We start with a nanobody of 114 residues, docked against a Mur ligase C-terminal domain-containing protein from a Gammaproteobacteria bacterium. Every structure and every effect on binding we discuss comes from computation, with no experiment behind it.

Our target is: MKKKKELVQLAFSKSDLIDKSIEALLTFERLQHRYEILGIRNGLTYINDSKSTNISSLLTAVNSTERLYGKRKVVLICGGDSKNQDFSKIKKGALDSLKKILIYGKDKENIINEIGDKADCLLVEDLEDAVNKSRTVSIKGDVVLLSPSCASTDMFLDYKDRGDKFRELSGFS

Our starting binder is: QVQLVESGGGLVQAEGSLRLSCLVSGDTSGVSMMGWYRQAPGKQREFVARILSSGSIKYADSVRGRFTISKDNSKKTLYLQMGSLQPEDTAVYYCRLQSLYTYWGQGTQVTVSS

Predicted structure:
């Protein structure tokens, strides 16, 4: 009696574990590249927001990161194909919490033209250059945030490819 | 190491002109932007003008049409030509260079009398 009841409960438990594992995998995939905190390497926190393709997503990530880590701690990496977004509409002060903005991609000249007076900006060659320079300008406790606010297809297959490359460059597998 | 030294400030009458210079020394590789900022007594430092590495120029609304930013790469010098000066332009003017790090000069005083 007791062993038979335990075997029936185990069978139901296996079905529940499979369903919960599928739900966890689907949740995990939805969370990747969407303000994904990768971890800490050499005193720096790395955050992958590669799914960010517009200014609104960028500002949300900037505000969230300021709330979590404080002012003047965040090195932002942004850029790509802006799809003719108007970065000049970013209000004065909206970027004040950032330590530095590293700008790469197809539209980097237009982006710095529109926000270079509102933040400490630097043009960089590509995502690898951005990650390397973010380490150089950062100190322990700083945050490296990839929130591109741009489409990825100028240099990557898609936003997942961009985010996976950022993970690799940051030292996470 | 980069150093910025501003010069050309002074006392000038309203409607007068001044030309500020910013001499840049040290490693200027990787410069993305150079510009001028100013700080009047009791106020926050504010943007005046900047020039990108591409040559693109932007001015604050308060100085557009009166001030001209330019650079001479052979002399490693950034200029601000200020015309039609008004008492409200009285401030310490700072040169700024943005590369891997951001550098500021020590400033030059501009005083515009009535």
């Amino acid at each position: 009696m007791k062993k038979k009841k335990e075997l029936v409960q185990l069978a139901f438990s296996k079905s529940d574990l499979i369903d919960k594992s599928i739900e966890a995998l689907l949740t995990f995939e939805r969370l990747q590249h969407r303000y994904e905190i990768l971890g800490i390497r050499n005193g720096l926190t790395y955050i992958n927001d590669s799914k960010s393709t517009n200014i609104s997503s960028l500002l949300t990530a900037v505000n969230s990161t300021e709330r979590l880590y404080g002012k003047r701690k965040v090195v932002l990496i942004c850029g790509g194909d802006s799809k003719n977004q108007d970065f000049s509409k970013i209000k004065k002060g909206a970027l004040d919490s950032l330590k530095k903005i590293l700008i790469y991609g197809k539209d980097k000249e237009n982006i710095i033209n529109e926000i270079g007076d509102k933040a400490d900006c630097l043009l960089v060659e590509d995502l690898e250059d951005a990650v390397n320079k973010s380490r150089t300008v950062s100190i322990k406790g700083d945050v490296v945030l990839l929130s591109p606010s741009c489409a990825s297809t100028d240099m990557f297959l898609d936003y997942k490819d961009r985010g996976d490359k950022f993970r690799e460059l940051s030292g996470f597998s | 190491q980069v150093q910025l030294v501003e010069s050309g400030g002074g006392l000038v009458q309203a409607e007068g002109s001044l030309r500020l210079s910013c001499l840049v020394s040290g490693d200027t590789s990787g410069v993305s932007m150079m510009g001028w900022y100013r700080q009047a007594p009791g106020k926050q430092r504010e943007f005046v003008a900047r020039i990108l590495s591409s040559g693109s120029i932007k001015y604050a609304d308060s100085v557009r049409g009166r001030f001209t930013i330019s650079k001479d790469n052979s002399k490693k010098t950034l200029y601000l030509q200020m015309g039609s000066l008004q008492p409200e332009d009285t401030a310490v003017y700072y040169c700024r260079l943005q590369s891997l790090y951001t550098y500021w000069g020590q400033g030059t005083q501009v005083t515009v009398s009535s």

Numbering runs sequentially along each chain, without an antibody scheme. In CDR1, binder S32 rests on target strand residues L122 and L123. In CDR2, R50, L52, S56 and K58 meet a helical stretch of the target bearing I112, N113 and D117. CDR3 hydrogen bonds to target K100, D120 and C121, while its L100 and Y101 lie against target V137.

## Step 1: positions 53, 99 and 101

We begin with S to E at position 53, S to A at 99 and Y to F at 101. Honestly, this mutant looks like an improvement in predicted binding.

Binder F101 still packs against target V137, though the hydrogen bond to the T136 backbone is gone. A99 keeps its backbone bond to target K100, which needs no serine hydroxyl, and E53 gives up a faint contact with target E109 and L123. These contacts don't explain the gain. All three mutations enter the parent sequence, the design we build on.

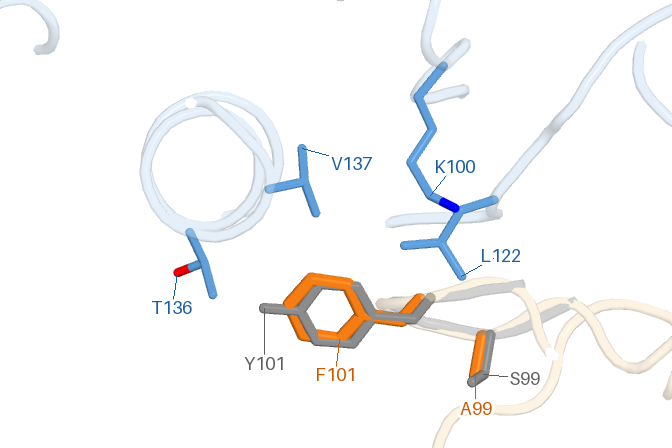
Y to F at position 101 and S to A at 99 near target K100, T136 and V137, with old side chains gray, new ones orange and target residues blue. Dashes in these pictures mark polar contacts in a single prediction; the text follows the consensus of the predictions, so the two can differ.

## Step 2: position 56

S to V at position 56 is expected to leave affinity for the target about where it was.

The serine hydrogen bonds to target N113, whereas valine only grazes it. That bond seems dispensable, perhaps because binder R50 also engages N113. We keep the parent sequence.

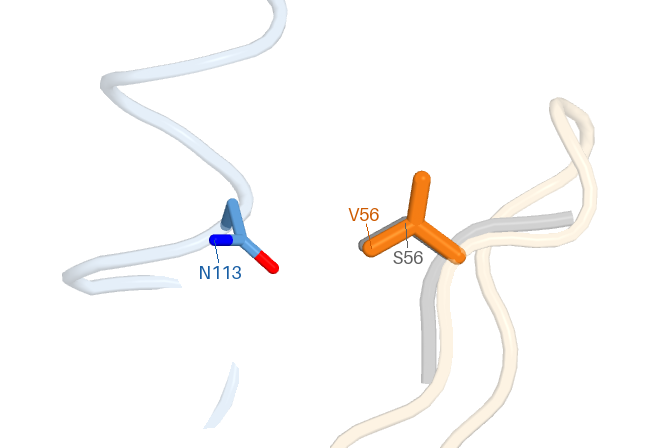
S to V at position 56, beside target N113.

## Step 3: position 54

Here is the binder carrying S to L at position 54, which is predicted to underperform the parent sequence.

Serine donates a hydrogen bond to target E109. Leucine packs against that glutamate but offers its carboxylate no polar partner, which probably accounts for the loss. The serine stays.

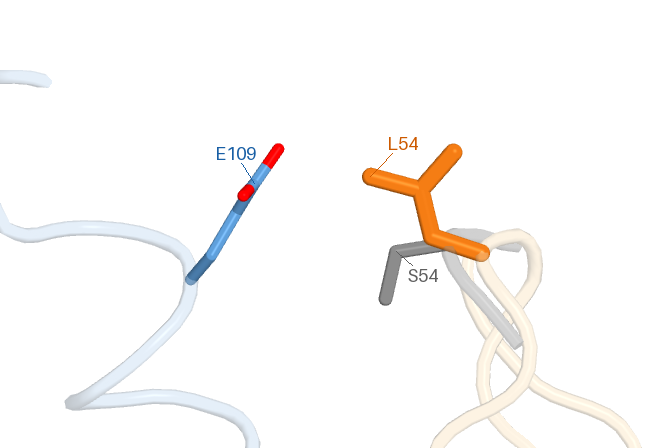
S to L at position 54, beside target E109.

## Step 4: positions 50, 52, 98 and 102

Next come R to T at position 50, L to Y at 52, Q to Y at 98 and T to R at 102. In the prediction, this looks like a long way backward.

In the parent sequence, R50 and L52 hold the target around N113, while Q98 and T102 hydrogen bond to the target's C121 backbone and D120, respectively. The mutant cannot be placed reliably, so we can't say what replaces those contacts. We keep none of it.

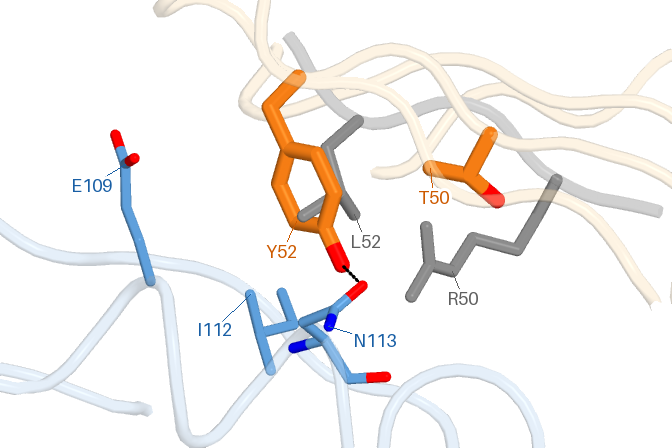
L to Y at position 52 and R to T at 50, with target E109, I112 and N113.

## Step 5: positions 30, 32, 56 and 96

Together, G to Y at position 30, S to H at 32, S to T at 56 and R to Q at 96 are expected to lower affinity sharply.

Binder H32 still lies on target L122 and L123, but its hydrogen bond moves from the backbone of L123 to that of C121. Neither Y30 nor Q96 finds a lasting partner, and target N113 loses both its bond from binder position 56 and its packing with L52. Histidine may be too bulky beside the strand, though it isn't tested alone. The parent sequence stands.

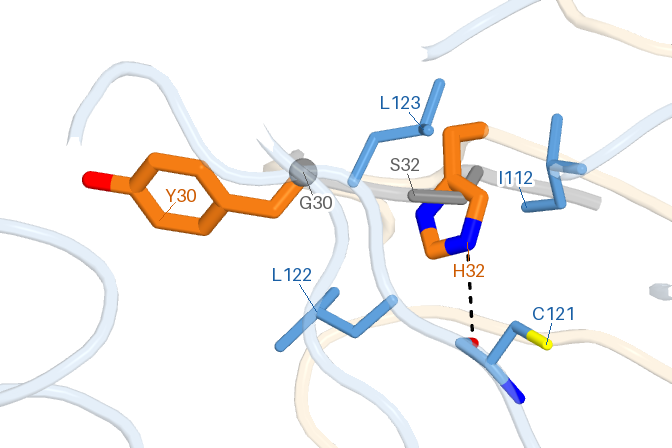
S to H at position 32 and G to Y at 30, with target C121, L122 and L123.

## Step 6: positions 54, 58, 99 and 102

Now take the binder carrying S to Y at position 54, K to R at 58, A to D at 99 and T to N at 102, which trails the parent sequence in modelled binding.

R58, D99 and N102 preserve the old contacts with target D117, K100 and D120. Y54 trades the hydrogen bond to target E109 for packing on E109 and L123. Meanwhile, target D117 gains a salt bridge with binder R50 and loses contact with F47. Step 3 makes position 54 a plausible suspect. We set these mutations aside.

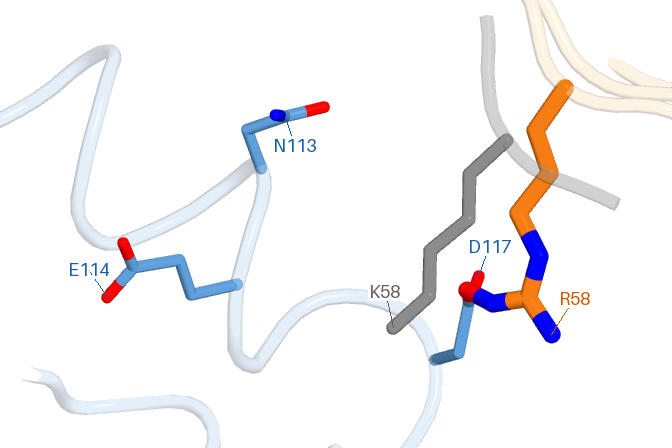
K to R at position 58, with target N113, E114 and D117.

## Step 7: positions 32, 52, 98 and 101

This step combines S to R at position 32, L to N at 52, Q to R at 98 and F to L at 101. Frankly, predicted binding looks far worse.

No trustworthy arrangement of the complex emerges. In the parent sequence, S32 and Q98 bond to the target's strand backbone, where arginines might be hard to fit, and L52 and F101 cover hydrophobic target residues I112 and V137. Any of these changes could matter, and none goes forward.

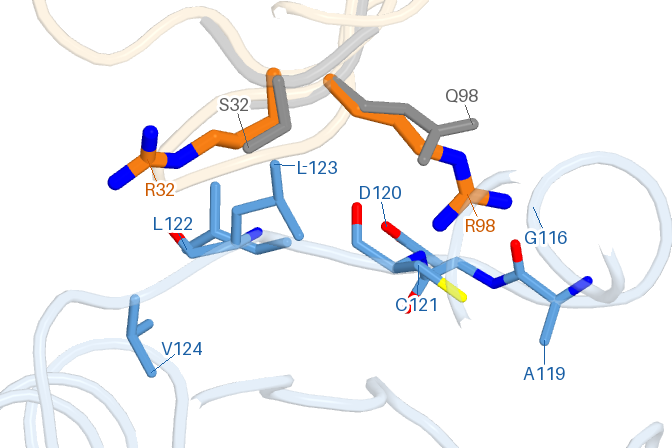
Q to R at position 98 and S to R at 32, laid onto the parent's pose near target D120, C121, L122 and L123.

## Step 8: positions 28, 30, 33 and 56

T to V at position 28, G to D at 30, M to A at 33 and S to V at 56 are together expected to raise affinity.

Where binder G30 merely brushes target L122, D30 forms a salt bridge with target K133. A33 gives up methionine's packing on target I112 and G116, V56 loses the bond to N113, and position 28 still has no stable contact.

Elsewhere, binder Q44 bonds to target K92, L52 shifts from target N113 toward E109, and K58 exchanges its D117 salt bridge for a bond to the N113 backbone. The new charge pair is an attractive explanation, but it isn't isolated. All four mutations join the parent sequence.

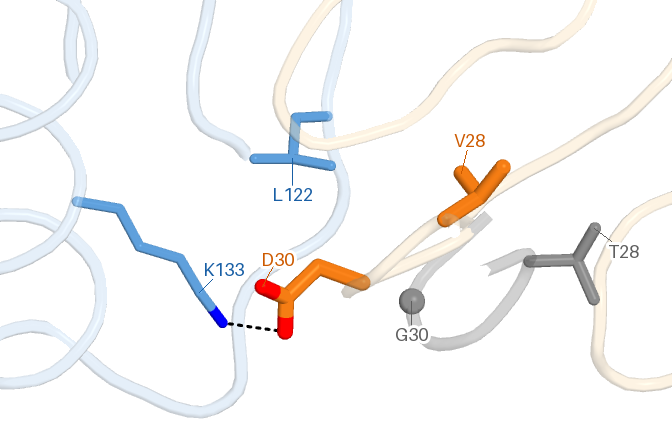
G to D at position 30 and T to V at 28, with target L122 and K133.

## Step 9: positions 52, 54, 101 and 102

Consider the binder with L to Q at position 52, S to N at 54, F to G at 101 and T to I at 102, which falls far short of the parent sequence in computed binding.

Q52 and N54 both hydrogen bond to target E109, and Q52 reaches the N113 backbone, but binder R50 loses a bond to N113. G101 bonds to target K100 through its backbone, yet has no side chain to cover V137. I102 cannot keep the bond to target D120. The new polar contacts apparently don't repay the losses, so the parent sequence remains.

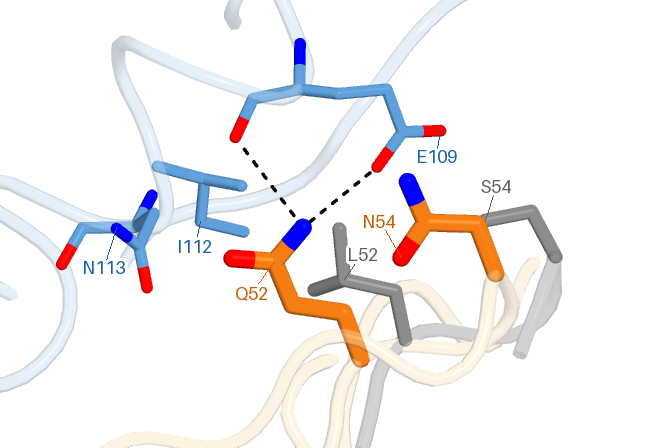
L to Q at position 52 and S to N at 54, with target E109, I112 and N113.

## Step 10: positions 54, 98 and 100

Now we have S to Y at position 54, Q to L at 98 and L to V at 100. This mutant looks like a major setback for predicted affinity.

Y54 again replaces the hydrogen bond to target E109 with packing. L98 has no amide to bond to the target's C121 backbone, and the shorter V100 no longer reaches target V137. Other contacts rearrange, including a restored salt bridge from binder K58 to target D117, evidently without compensating. We discard the set.

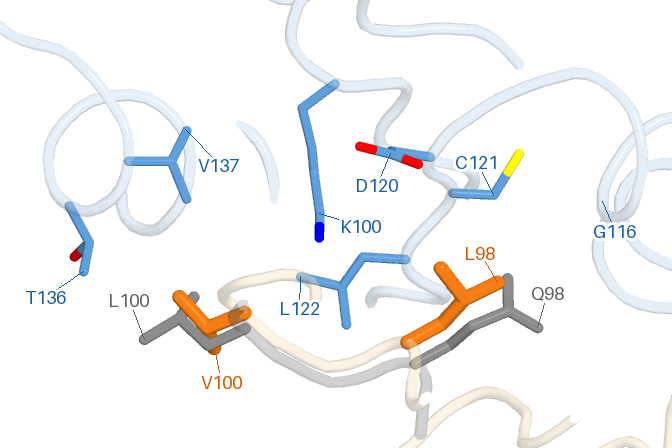
L to V at position 100 and Q to L at 98, with target K100, C121, T136 and V137.

## Step 11: position 52

On its own, L to H at position 52 is expected to lower affinity greatly.

Leucine packs on target E109 and I112, and histidine keeps only I112. Binder R50, S54 and Q44 also lose hydrogen bonds to target N113, E109 and K92, respectively. Leucine's shape may therefore help seat the whole loop, and we retain it.

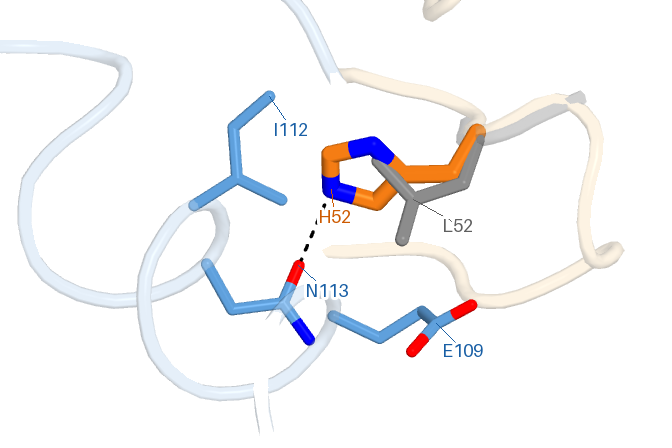
L to H at position 52, with target E109, I112 and N113.

## Step 12: position 50

Here is the binder carrying R to A at position 50, which is predicted to bind far less well than the parent sequence.

Arginine hydrogen bonds to the backbones of target I112 and N113 and to the N113 side chain. Alanine reaches none of them. Binder L52 and S54 pick up contacts with N113, but D30 loses target K133, and S32 shifts its bond from target L123 to C121. R50 appears to anchor the pose, and it stays.

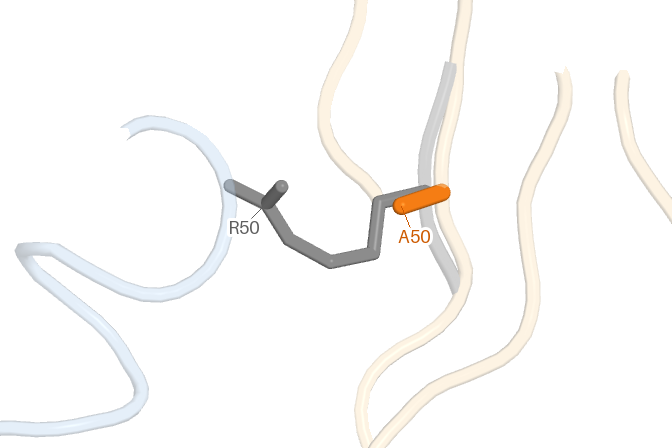
R to A at position 50, with the old binder laid onto the new pose and no target residue near enough to draw.

## Step 13: positions 32, 52, 54 and 99

Next are S to N at position 32, L to M at 52, S to N at 54 and A to Q at 99. Honestly, this looks like a large loss in modelled binding.

N32 keeps its packing but loses the bond to the target's L123 backbone. M52 holds only target I112, N54 still bonds to E109, and Q99 loses the backbone bond to target K100. Salt bridges form with target D117 and D120, while the one to K133 disappears. Even modest changes in shape seem to disturb the fit. The parent sequence is unchanged.

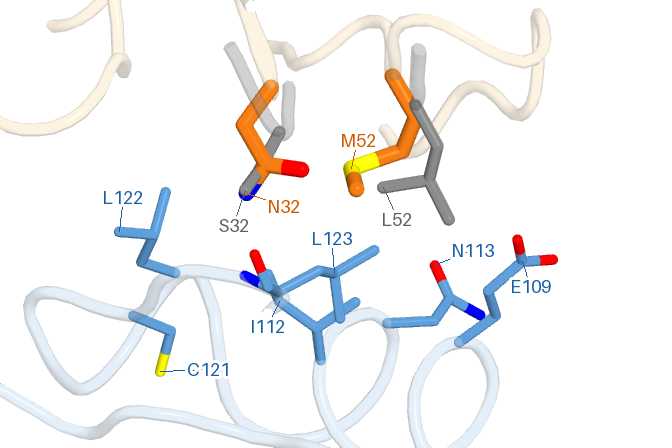
S to N at position 32 and L to M at 52, with target E109, I112, L122 and L123.

## Step 14: position 101

F to W at position 101 is expected to leave affinity essentially intact.

Either ring packs on target V137, although with tryptophan, binder A99 loses its backbone bond to target K100. There seems to be room for a larger aromatic but no net reward, so we keep phenylalanine.

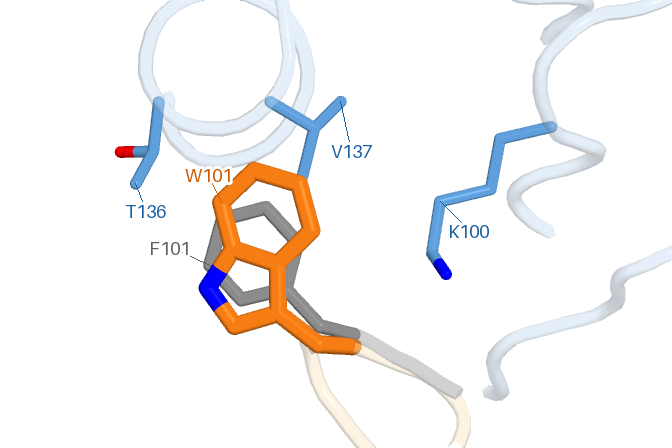
F to W at position 101, with target K100, T136 and V137.

## Step 15: positions 32, 99 and 102

Take the binder carrying S to W at position 32, A to M at 99 and T to E at 102, which lags far behind the parent sequence in predicted binding.

Its placement is too uncertain to read contacts from. Tryptophan could crowd target L122 and L123, where serine fits closely, and glutamate could repel target D120, threonine's hydrogen bond partner. Both ideas are conjecture, and all three mutations are dropped.

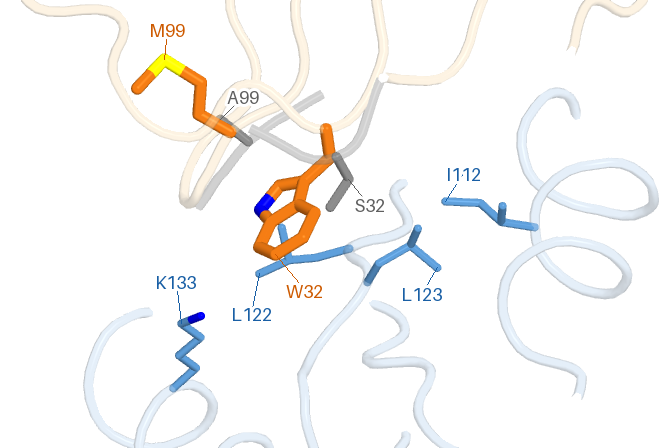
S to W at position 32 and A to M at 99, with target I112, L122, L123 and K133.

## Step 16: position 102

Now comes T to S at position 102. This mutant looks like a gain in predicted affinity.

Serine keeps the hydrogen bond to target D120 while shedding a methyl group. Binder Q98 actually loses its bond to the target's C121 backbone, so the contacts leave the gain unexplained. We carry the serine forward.

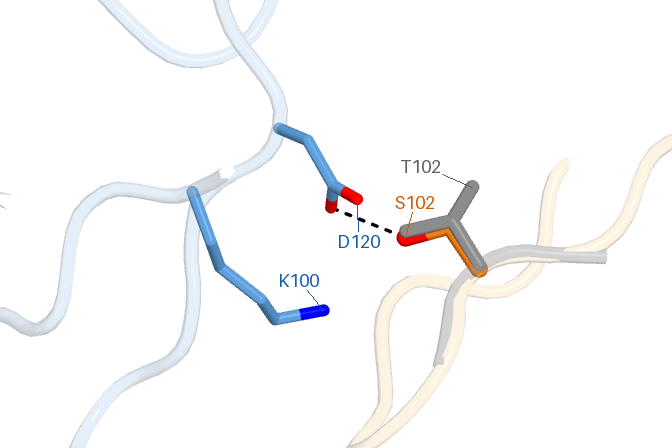
T to S at position 102, with target K100 and D120.

## The design and its target

That gives us the best design overall, predicted to bind far better than the start: QVQLVESGGGLVQAEGSLRLSCLVSGDVSDVSAMGWYRQAPGKQREFVARILESGVIKYADSVRGRFTISKDNSKKTLYLQMGSLQPEDTAVYYCRLQALFSYWGQGTQVTVSS

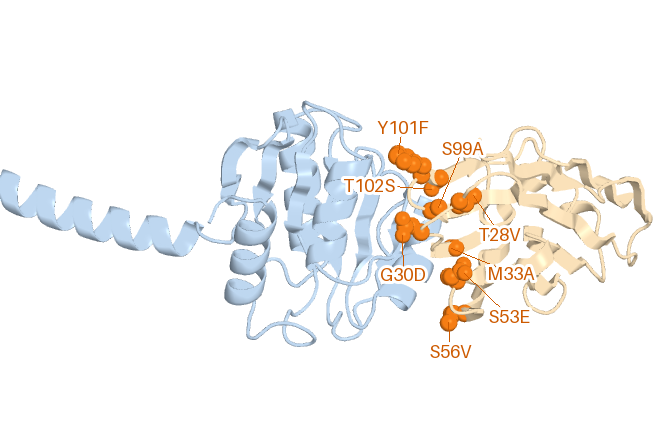
The whole complex, with the target pale blue, the binder pale orange and side chains changed from the start as orange spheres.

So what does this target want? Along its helical stretch, the predictions favor arginine at binder position 50 to bond with I112 and N113, leucine at 52 to pack on E109 and I112, and serine at 54 to bond with E109. Single mutations support each choice, while position 56 accepts serine or valine.

In CDR3, they favor a small hydroxyl side chain at 102 facing target D120 and an aromatic at 101 on target V137. Less certainly, because the mutations come in groups, they favor leucine at 100 reaching V137, a small residue at 99 whose backbone meets target K100, serine at 32 against target L123, and aspartate at 30 opposite target K133.

The predictions argue against cutting back R50, replacing L52, putting a large hydrophobic group at 54 and, more tentatively, adding bulk at 32. A new hydrogen bond or salt bridge is no guarantee of better predicted binding, so always check what happens to the contacts around it.